Target, a RelE family toxin of a type II toxin-antitoxin system from Desulfovibrionaceae: MYTIEFTPNARRQLKKAPKDMAVRILAALKQLAEAPYQNTNVKKLVGSDFYRLRVADWRVIYDIYDDKLVITVLEMGHRKEVYR

Starting design, a 93-residue minibinder: MKKEREKRILELILNPKSPEGYKYQSKLTEKIYEIVEKNKKEKDIEKIVERVKKETSGYVKKMEKFYGKENVNIFIELVTELFLDFLREEEKQ

Backbone model:
């Protein structure tokens, strides 16, 4: 089971999110932590070591450390704000 | 058994099935967050869940018509746990 961590930036972004969206993101991250490589809403970002998790109209950017069993959430937001 | 039902409720949170049900779900979620934030030091999660049910009984009854009583109970428990885990992790960092 992977552990979810949030950077200070990602934590601030989640706290600012509408609460119905925040709970959806937390639920998605819980599912991700249980099976990080079996999620169809995940895309590996080209040219980086980061991954993108889609949650409705929001995107969550994270890194994964298999040796430590840690997923570090780096940022999130509406797809227009994250993707640009 | 209970874990399988929790997985189905987790999917409902991720993918709401109806706009009408979602309106009540959204309101209940906001209230749960408020209660959890004020009670994040409480170590007995069942006490927090009981307080949520008491303070949100109007919304709970409406959601029960859409999703059934057992599913709404699991929703409240799961959402409470998700917010508690998030808010308590802040104290670690």
């Amino acid at each position: 089971m992977y552990t979810i961590e949030f950077t200070p930036n990602a934590r601030r972004q989640l706290k600012k999110a509408p609460k119905d969206m925040a709970v959806r993101i937390l639920a998605a991250l819980k599912q991700l932590a249980e099976a990080p490589y079996q999620n169809t809403n995940v895309k590996k970002l080209v040219g980086s070591d980061f991954y993108r998790l889609r949650v409705a109209d929001w995107r969550v950017i994270y890194d994964i450390y298999d040796d430590k069993l840690v997923i570090t959430v780096l940022e999130m937001g509406h797809r227009k704000e994250v993707y640009r | 058994m209970k874990k399988e039902r929790e997985k189905r409720i987790l999917e409902l949170i991720l993918n709401p099935k109806s706009p009408e049900g979602y309106k009540y779900q959204s309101k209940l979620t906001e209230k749960i967050y408020e209660i959890v934030e004020k009670n994040k030091k409480e170590k007995d999660i069942e006490k927090i869940v009981e307080r949520v049910k008491k303070e949100t009984s109007g919304y709970v009854k409406k959601m029960e018509k859409f999703y059934g009583k057992e599913n709404v109970n699991i929703f409240i428990e799961l959402v409470t746990e998700l917010f508690l885990d998030f808010l308590r992790e802040e104290e670690k960092q």

The site is mostly helical. The target offers nonpolar side chains at Leu14, Val23, Leu26, Ala27 and, on a strand, Phe6, with charged Arg11, Lys15, Lys19, Asp20, Arg24 and Lys30 around them. The binder meets this surface with helices 1, 2 and 4, and the starting design is the initial running best. Every structure here, and every gain, loss or tie, is a computational estimate rather than a measurement.

## Candidate 1

Predicted binding verdict, Leu10→Ala, Glu30→Ala and Phe86→Tyr in the binder: worsened. On helix 4, Phe86 packs against the target's Phe6, Arg11, Leu14, Lys15 and Leu26. Tyrosine keeps the nonpolar partners but stops packing on Arg11 and Lys15, and binder Glu89 loses its salt bridge to Arg11. Ala10 gives up packing on target Ala27 and Lys30, while position 30 only grazes the target either way. No single replacement can be blamed.

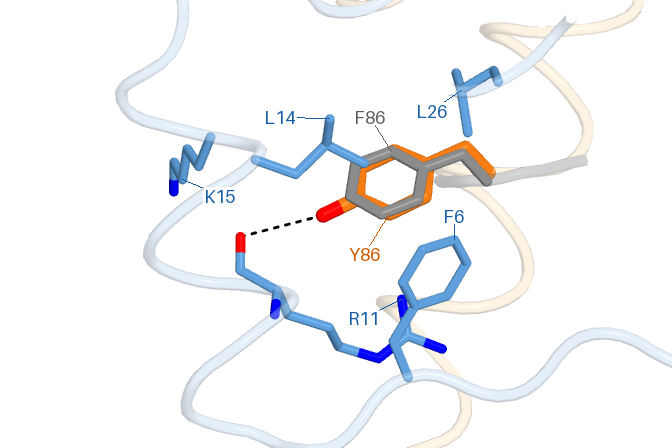
Phe86→Tyr, with the old side chain gray, the new one orange, and target Phe6, Arg11, Leu14, Lys15 and Leu26 blue. These views use one predicted model apiece and draw its polar contacts as dashes; only those that persist from model to model count as bonds in the text.

## Candidate 2

As a result of Leu10→Val, Phe86→Val and Glu89→Ala, predicted affinity decreases. Val86 packs only on target Leu14 and Leu26, Val10 no longer reaches target Lys30, and Ala89 cannot form the Arg11 salt bridge. The shorter side chains probably cover the site less well.

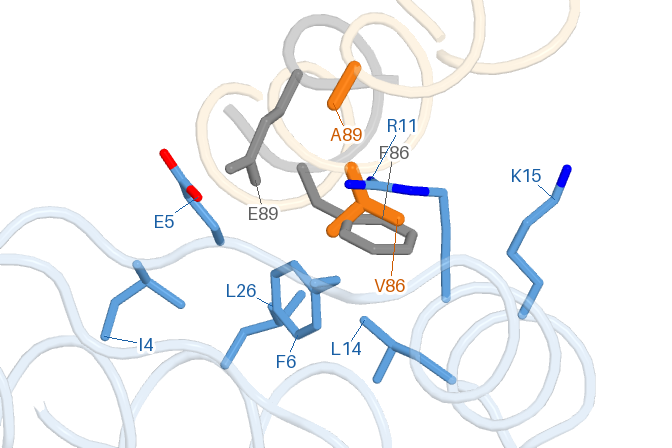
Phe86→Val and Glu89→Ala near target Phe6, Arg11, Leu14 and Leu26.

## Candidate 3

Glu11→Asn, Gly21→Ala and Glu89→Gln render the binder neither more nor less potent at binding the target in the model. Asn11 loses the hydrogen bond to target Gln31, and position 21 stays out of contact. Gln89 trades its salt bridge for hydrogen bonds to target Arg11 and the Ile4 backbone, which may compensate.

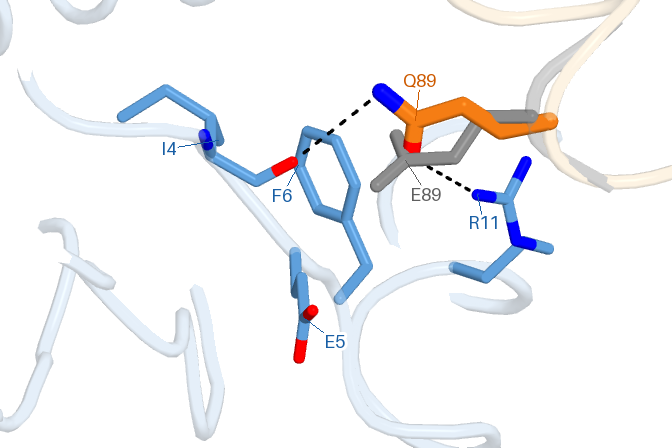
Glu89→Gln beside target Ile4, Glu5, Phe6 and Arg11.

## Candidate 4

Computed binding verdict, Leu82→Thr, Phe86→Gln and Glu90→Met in the binder: greatly worsened. All lie on helix 4. Thr82 exchanges target Ala27 and Lys30 for Val23, Gln86 retains only Leu14 and Leu26, and Met90 packs on Lys15 without the former salt bridge. Smaller, polar side chains at 82 and 86 likely suit this nonpolar patch poorly, though the effects are not separated.

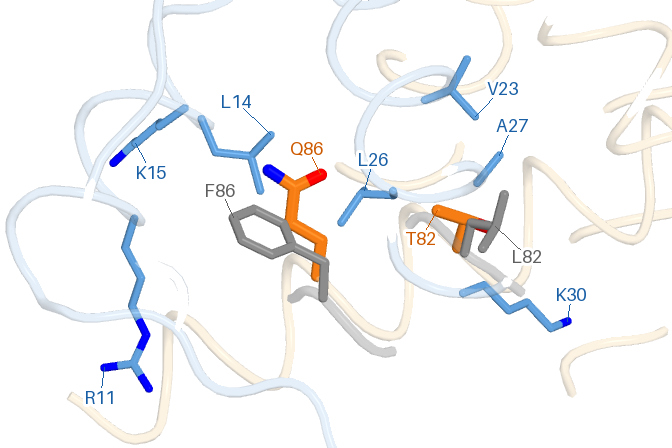
Phe86→Gln and Leu82→Thr facing target Leu14, Val23, Leu26 and Ala27.

## Candidate 5

With Glu89→Gln alone, predicted affinity holds. The salt bridge to target Arg11 becomes a hydrogen bond, so a neutral polar partner appears sufficient here.

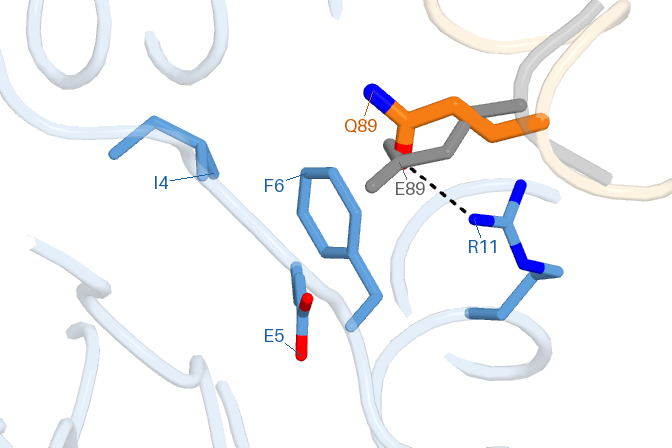
Glu89→Gln with target Arg11 and nearby Ile4, Glu5 and Phe6.

## Candidate 6

Glu11→Ser leaves the binder about as potent at binding the target in the model. The short serine on helix 1 loses the hydrogen bond to target Gln31, suggesting that this bond contributes little.

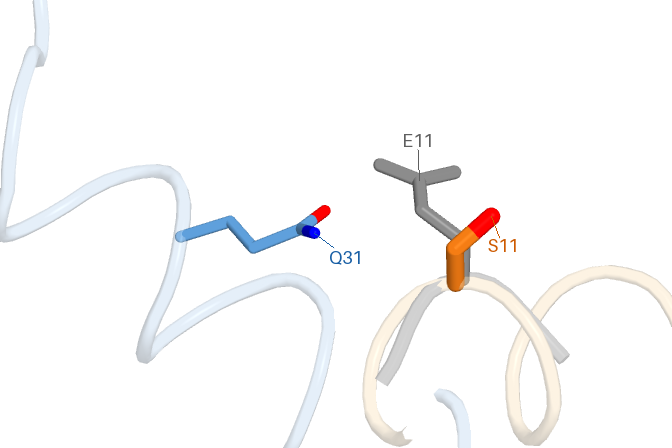
Glu11→Ser opposite target Gln31.

## Candidate 7

Predicted binding verdict, Pro16→Trp, Tyr33→Trp and Phe86→Gln in the binder: greatly worsened. In a loop, Trp16 loses proline's packing on target Arg24, while Trp33 on helix 2 still rests on target Lys19. Gln86 keeps only target Leu14, and binder Phe83 comes away from target Leu26. Phe86→Gln, shared with candidate 4, is a suspect but is not isolated.

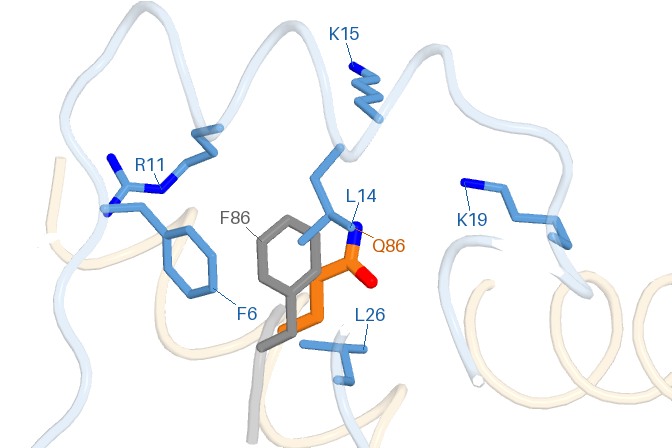
Phe86→Gln among target Phe6, Arg11, Leu14, Lys15 and Leu26.

## Candidate 8

As a result of Leu10→Ile, Glu11→Met and Leu82→Pro, computed affinity decreases. The binder shifts on the target: Ile10 moves to target Gln31, Met11 loses the hydrogen bond there, and binder Ile13 leaves target Val23 and Arg24. Pro82 keeps target Leu26 and Lys30 but loses Ala27. Proline cannot donate a backbone hydrogen bond and may distort helix 4.

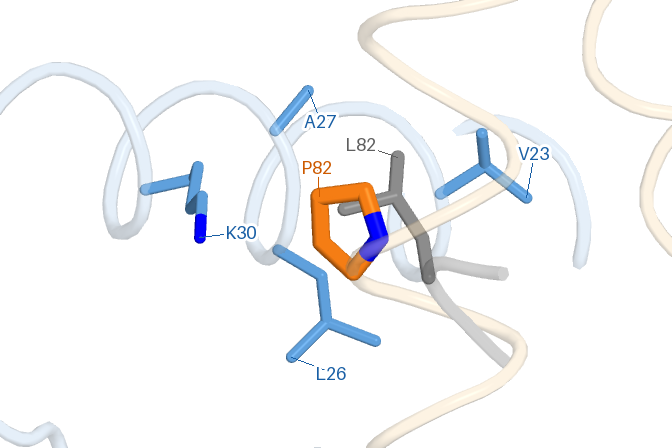
Leu82→Pro near target Val23, Leu26, Ala27 and Lys30.

## Candidate 9

Phe86→Met renders the binder less potent at binding the target in the model. Methionine packs on target Leu14 and Leu26 but loses Phe6, Arg11, Lys15 and the backbone hydrogen bond to Arg11. Binder Leu82 and Phe83 also lose packing. Hydrophobicity alone seems insufficient, and the broad, rigid ring probably fits better.

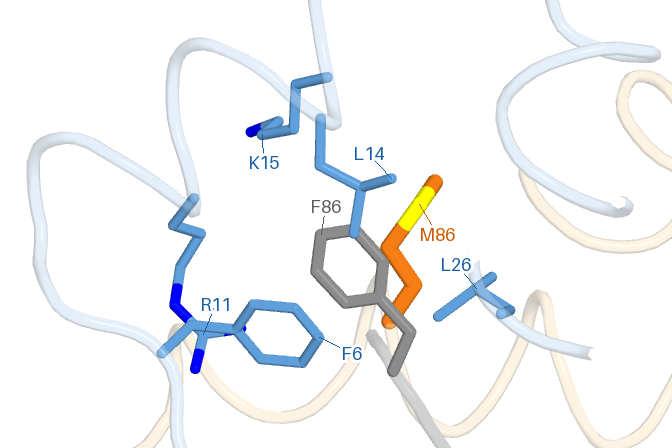
Phe86→Met against target Phe6, Arg11, Leu14, Lys15 and Leu26.

## Candidate 10

Modelled binding verdict, Gln93→Asn in the binder: steady. This terminal residue only brushes target Phe6 and Arg11, and asparagine makes no lasting contact, so there is apparently little to lose.

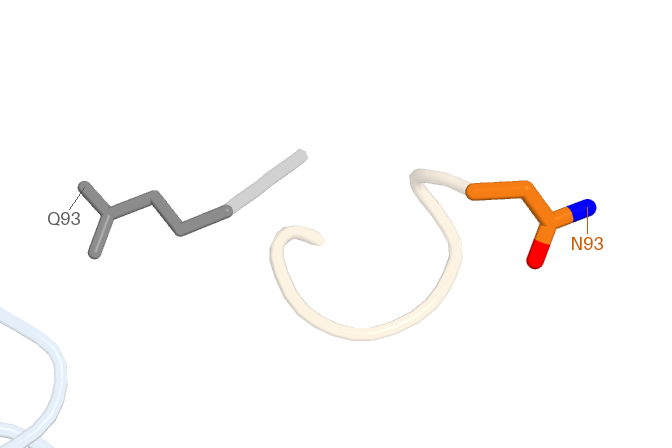
Gln93→Asn, with the old binder laid onto the new pose and no target residue close enough to draw.

## Candidate 11

With Phe86→Ala, predicted affinity decreases. The backbone hydrogen bond to target Arg11 survives, but packing shrinks to Leu26 alone. This points to the ring's packing as the main contribution of position 86.

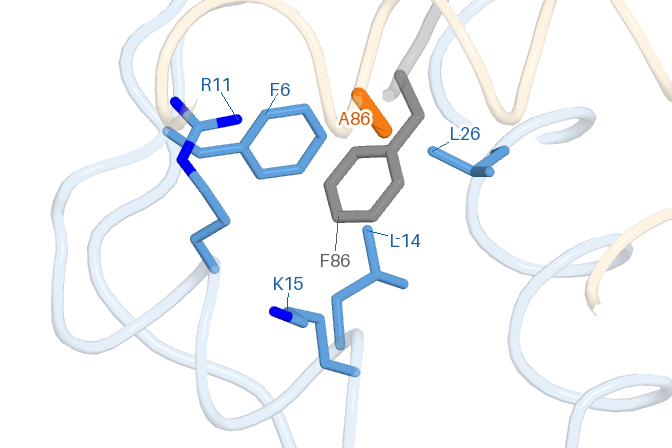
Phe86→Ala facing target Phe6, Arg11, Leu14, Lys15 and Leu26.

## Candidate 12

Leu10→Ala makes the binder neither more nor less potent at binding the target in the model. Alanine loses the packing on target Ala27 and Lys30 and only skims Gln31. That packing seems dispensable, which turns suspicion in candidate 1 toward the other replacements.

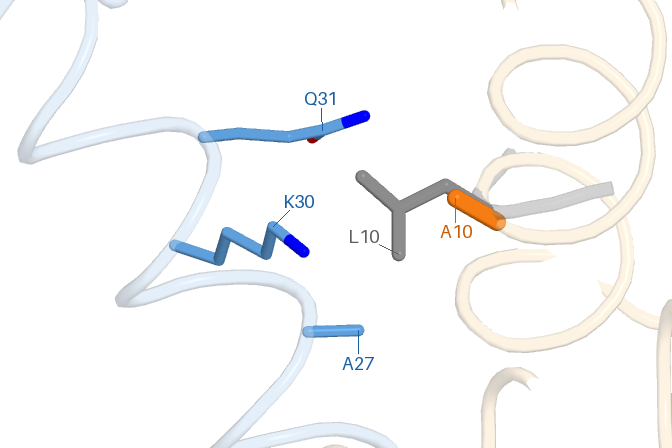
Leu10→Ala near target Ala27, Lys30 and Gln31.

## Candidate 13

Predicted binding verdict, Leu82→Asp in the binder: greatly worsened. Leucine packs on target Leu26, Ala27 and Lys30. With aspartate, the complex cannot be modelled reliably, so its contacts are unknown. The cost of burying a charge against nonpolar residues is a plausible cause.

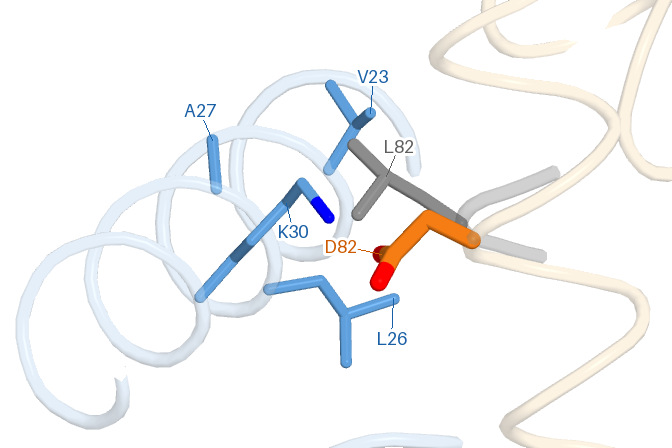
Leu82→Asp, laid onto the earlier design's pose, with target Val23, Leu26, Ala27 and Lys30.

## Candidate 14

As a result of Lys7→Met, predicted affinity increases. Lys7 on helix 1 has no lasting target contact, whereas methionine packs on target Gln31. Binder Lys3 gains packing and a salt bridge with target Glu34, and binder Leu10 moves from target Ala27 and Lys30 to Val23. An uncharged side chain may let the helix settle more favorably. This becomes the running best, and Met7 is carried forward.

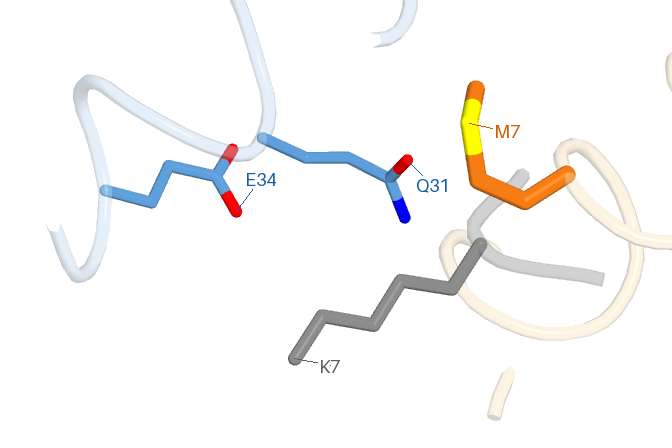
Lys7→Met beside target Gln31 and Glu34.

## Candidate 15

Val52→Ile, Lys54→Arg and Glu91→Leu render the binder more potent at binding the target in the model. Positions 52 and 54 on helix 3 and 91 on helix 4 make no lasting target contact before or after, and binder Lys3 loses its packing on target Glu34. The contacts do not explain the gain. All three replacements join Met7 in the new running best.

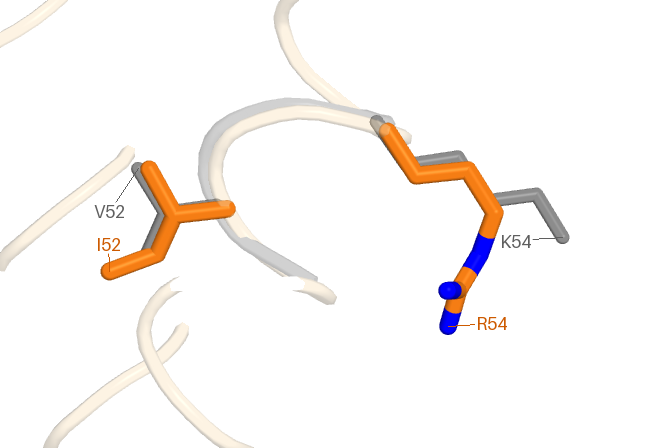
Val52→Ile and Lys54→Arg, with no target residue close enough to draw.

## Candidate 16

Computed binding verdict, Glu30→Val, Glu89→Asp and Glu90→Lys in the binder: worsened. Asp89 keeps the salt bridge to target Arg11, but Val30 on helix 2 loosens from target Lys19, Lys90 loses Arg11 and Lys15, and the binder shifts. Removing acids from a positively charged surface, and adding a lysine, may account for the decline.

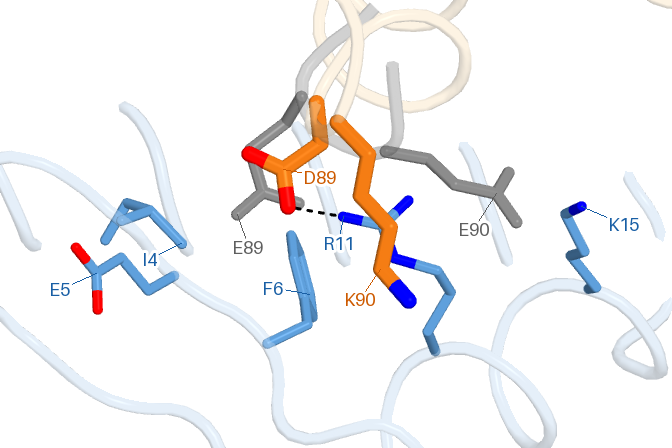
Glu89→Asp and Glu90→Lys near target Phe6, Arg11 and Lys15.

## Candidate 17

With Phe83→Trp, Phe86→Lys and Glu90→Asp, predicted affinity decreases sharply. Trp83 extends its packing from target Val23 and Leu26 to Lys19 and Ala22, and Asp90 pairs with Arg11 instead of Lys15. Lys86 still packs on target Phe6, Leu14 and Leu26, but puts a positive charge close to Arg11. Repulsion and loss of the ring are likely contributors, though neither is isolated.

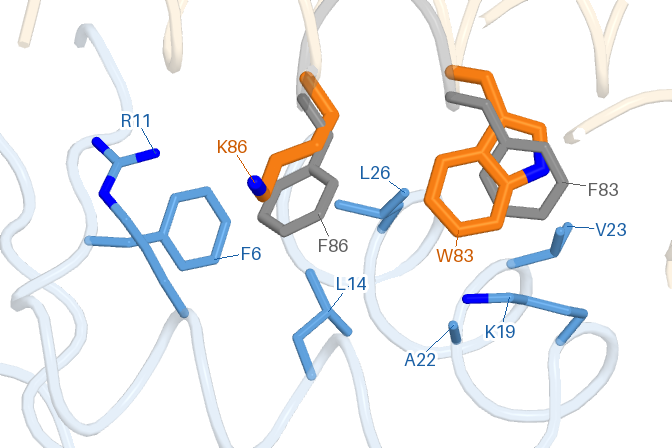
Phe86→Lys and Phe83→Trp against target Phe6, Arg11, Leu14, Val23 and Leu26.

## Overall best

Candidate 15 is the overall best, carrying Lys7→Met, Val52→Ile, Lys54→Arg and Glu91→Leu. It is predicted to bind far better than the starting design, with a confidently modelled interface.

Final sequence: MKKEREMRILELILNPKSPEGYKYQSKLTEKIYEIVEKNKKEKDIEKIVERIKRETSGYVKKMEKFYGKENVNIFIELVTELFLDFLREELKQ

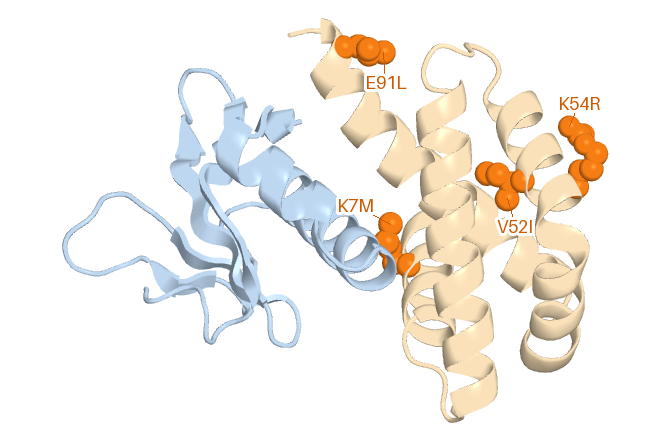
The final complex, with the target pale blue, the binder pale orange and the side chains that differ from the start as orange spheres.

## What this target wants

The predictions favor a nonpolar core on binder helix 4. Phenylalanine at 86 spans target Phe6, Arg11, Leu14, Lys15 and Leu26, and every candidate that replaces it fares worse, with methionine and alanine tested alone. Leucine at 82 covers target Leu26 and Ala27, supported by binder Val79 and Phe83 around target Val23.

Around that core, the predictions favor polar partners for the target's charges. Position 89 accepts glutamate or glutamine opposite Arg11. Glu90 pairs with target Lys15 and seems worth keeping, though it is never changed alone. Binder Lys3, Asn15 and Tyr22 engage target Glu34, Arg24 and Asp20 respectively, but their importance is untested.

Methionine is favored over lysine at binder position 7, although its Gln31 contact is not evident in the final model. Ile52, Arg54 and Leu91 help as a set, without lasting target contact. Positions 10, 11 and 93 tolerate smaller side chains in the starting design.

The predictions argue against losing the phenylalanine at 86 or placing aspartate at 82. Less certainly, they also disfavor threonine or proline at 82 and positive charge facing the target's Arg11 and Lys15.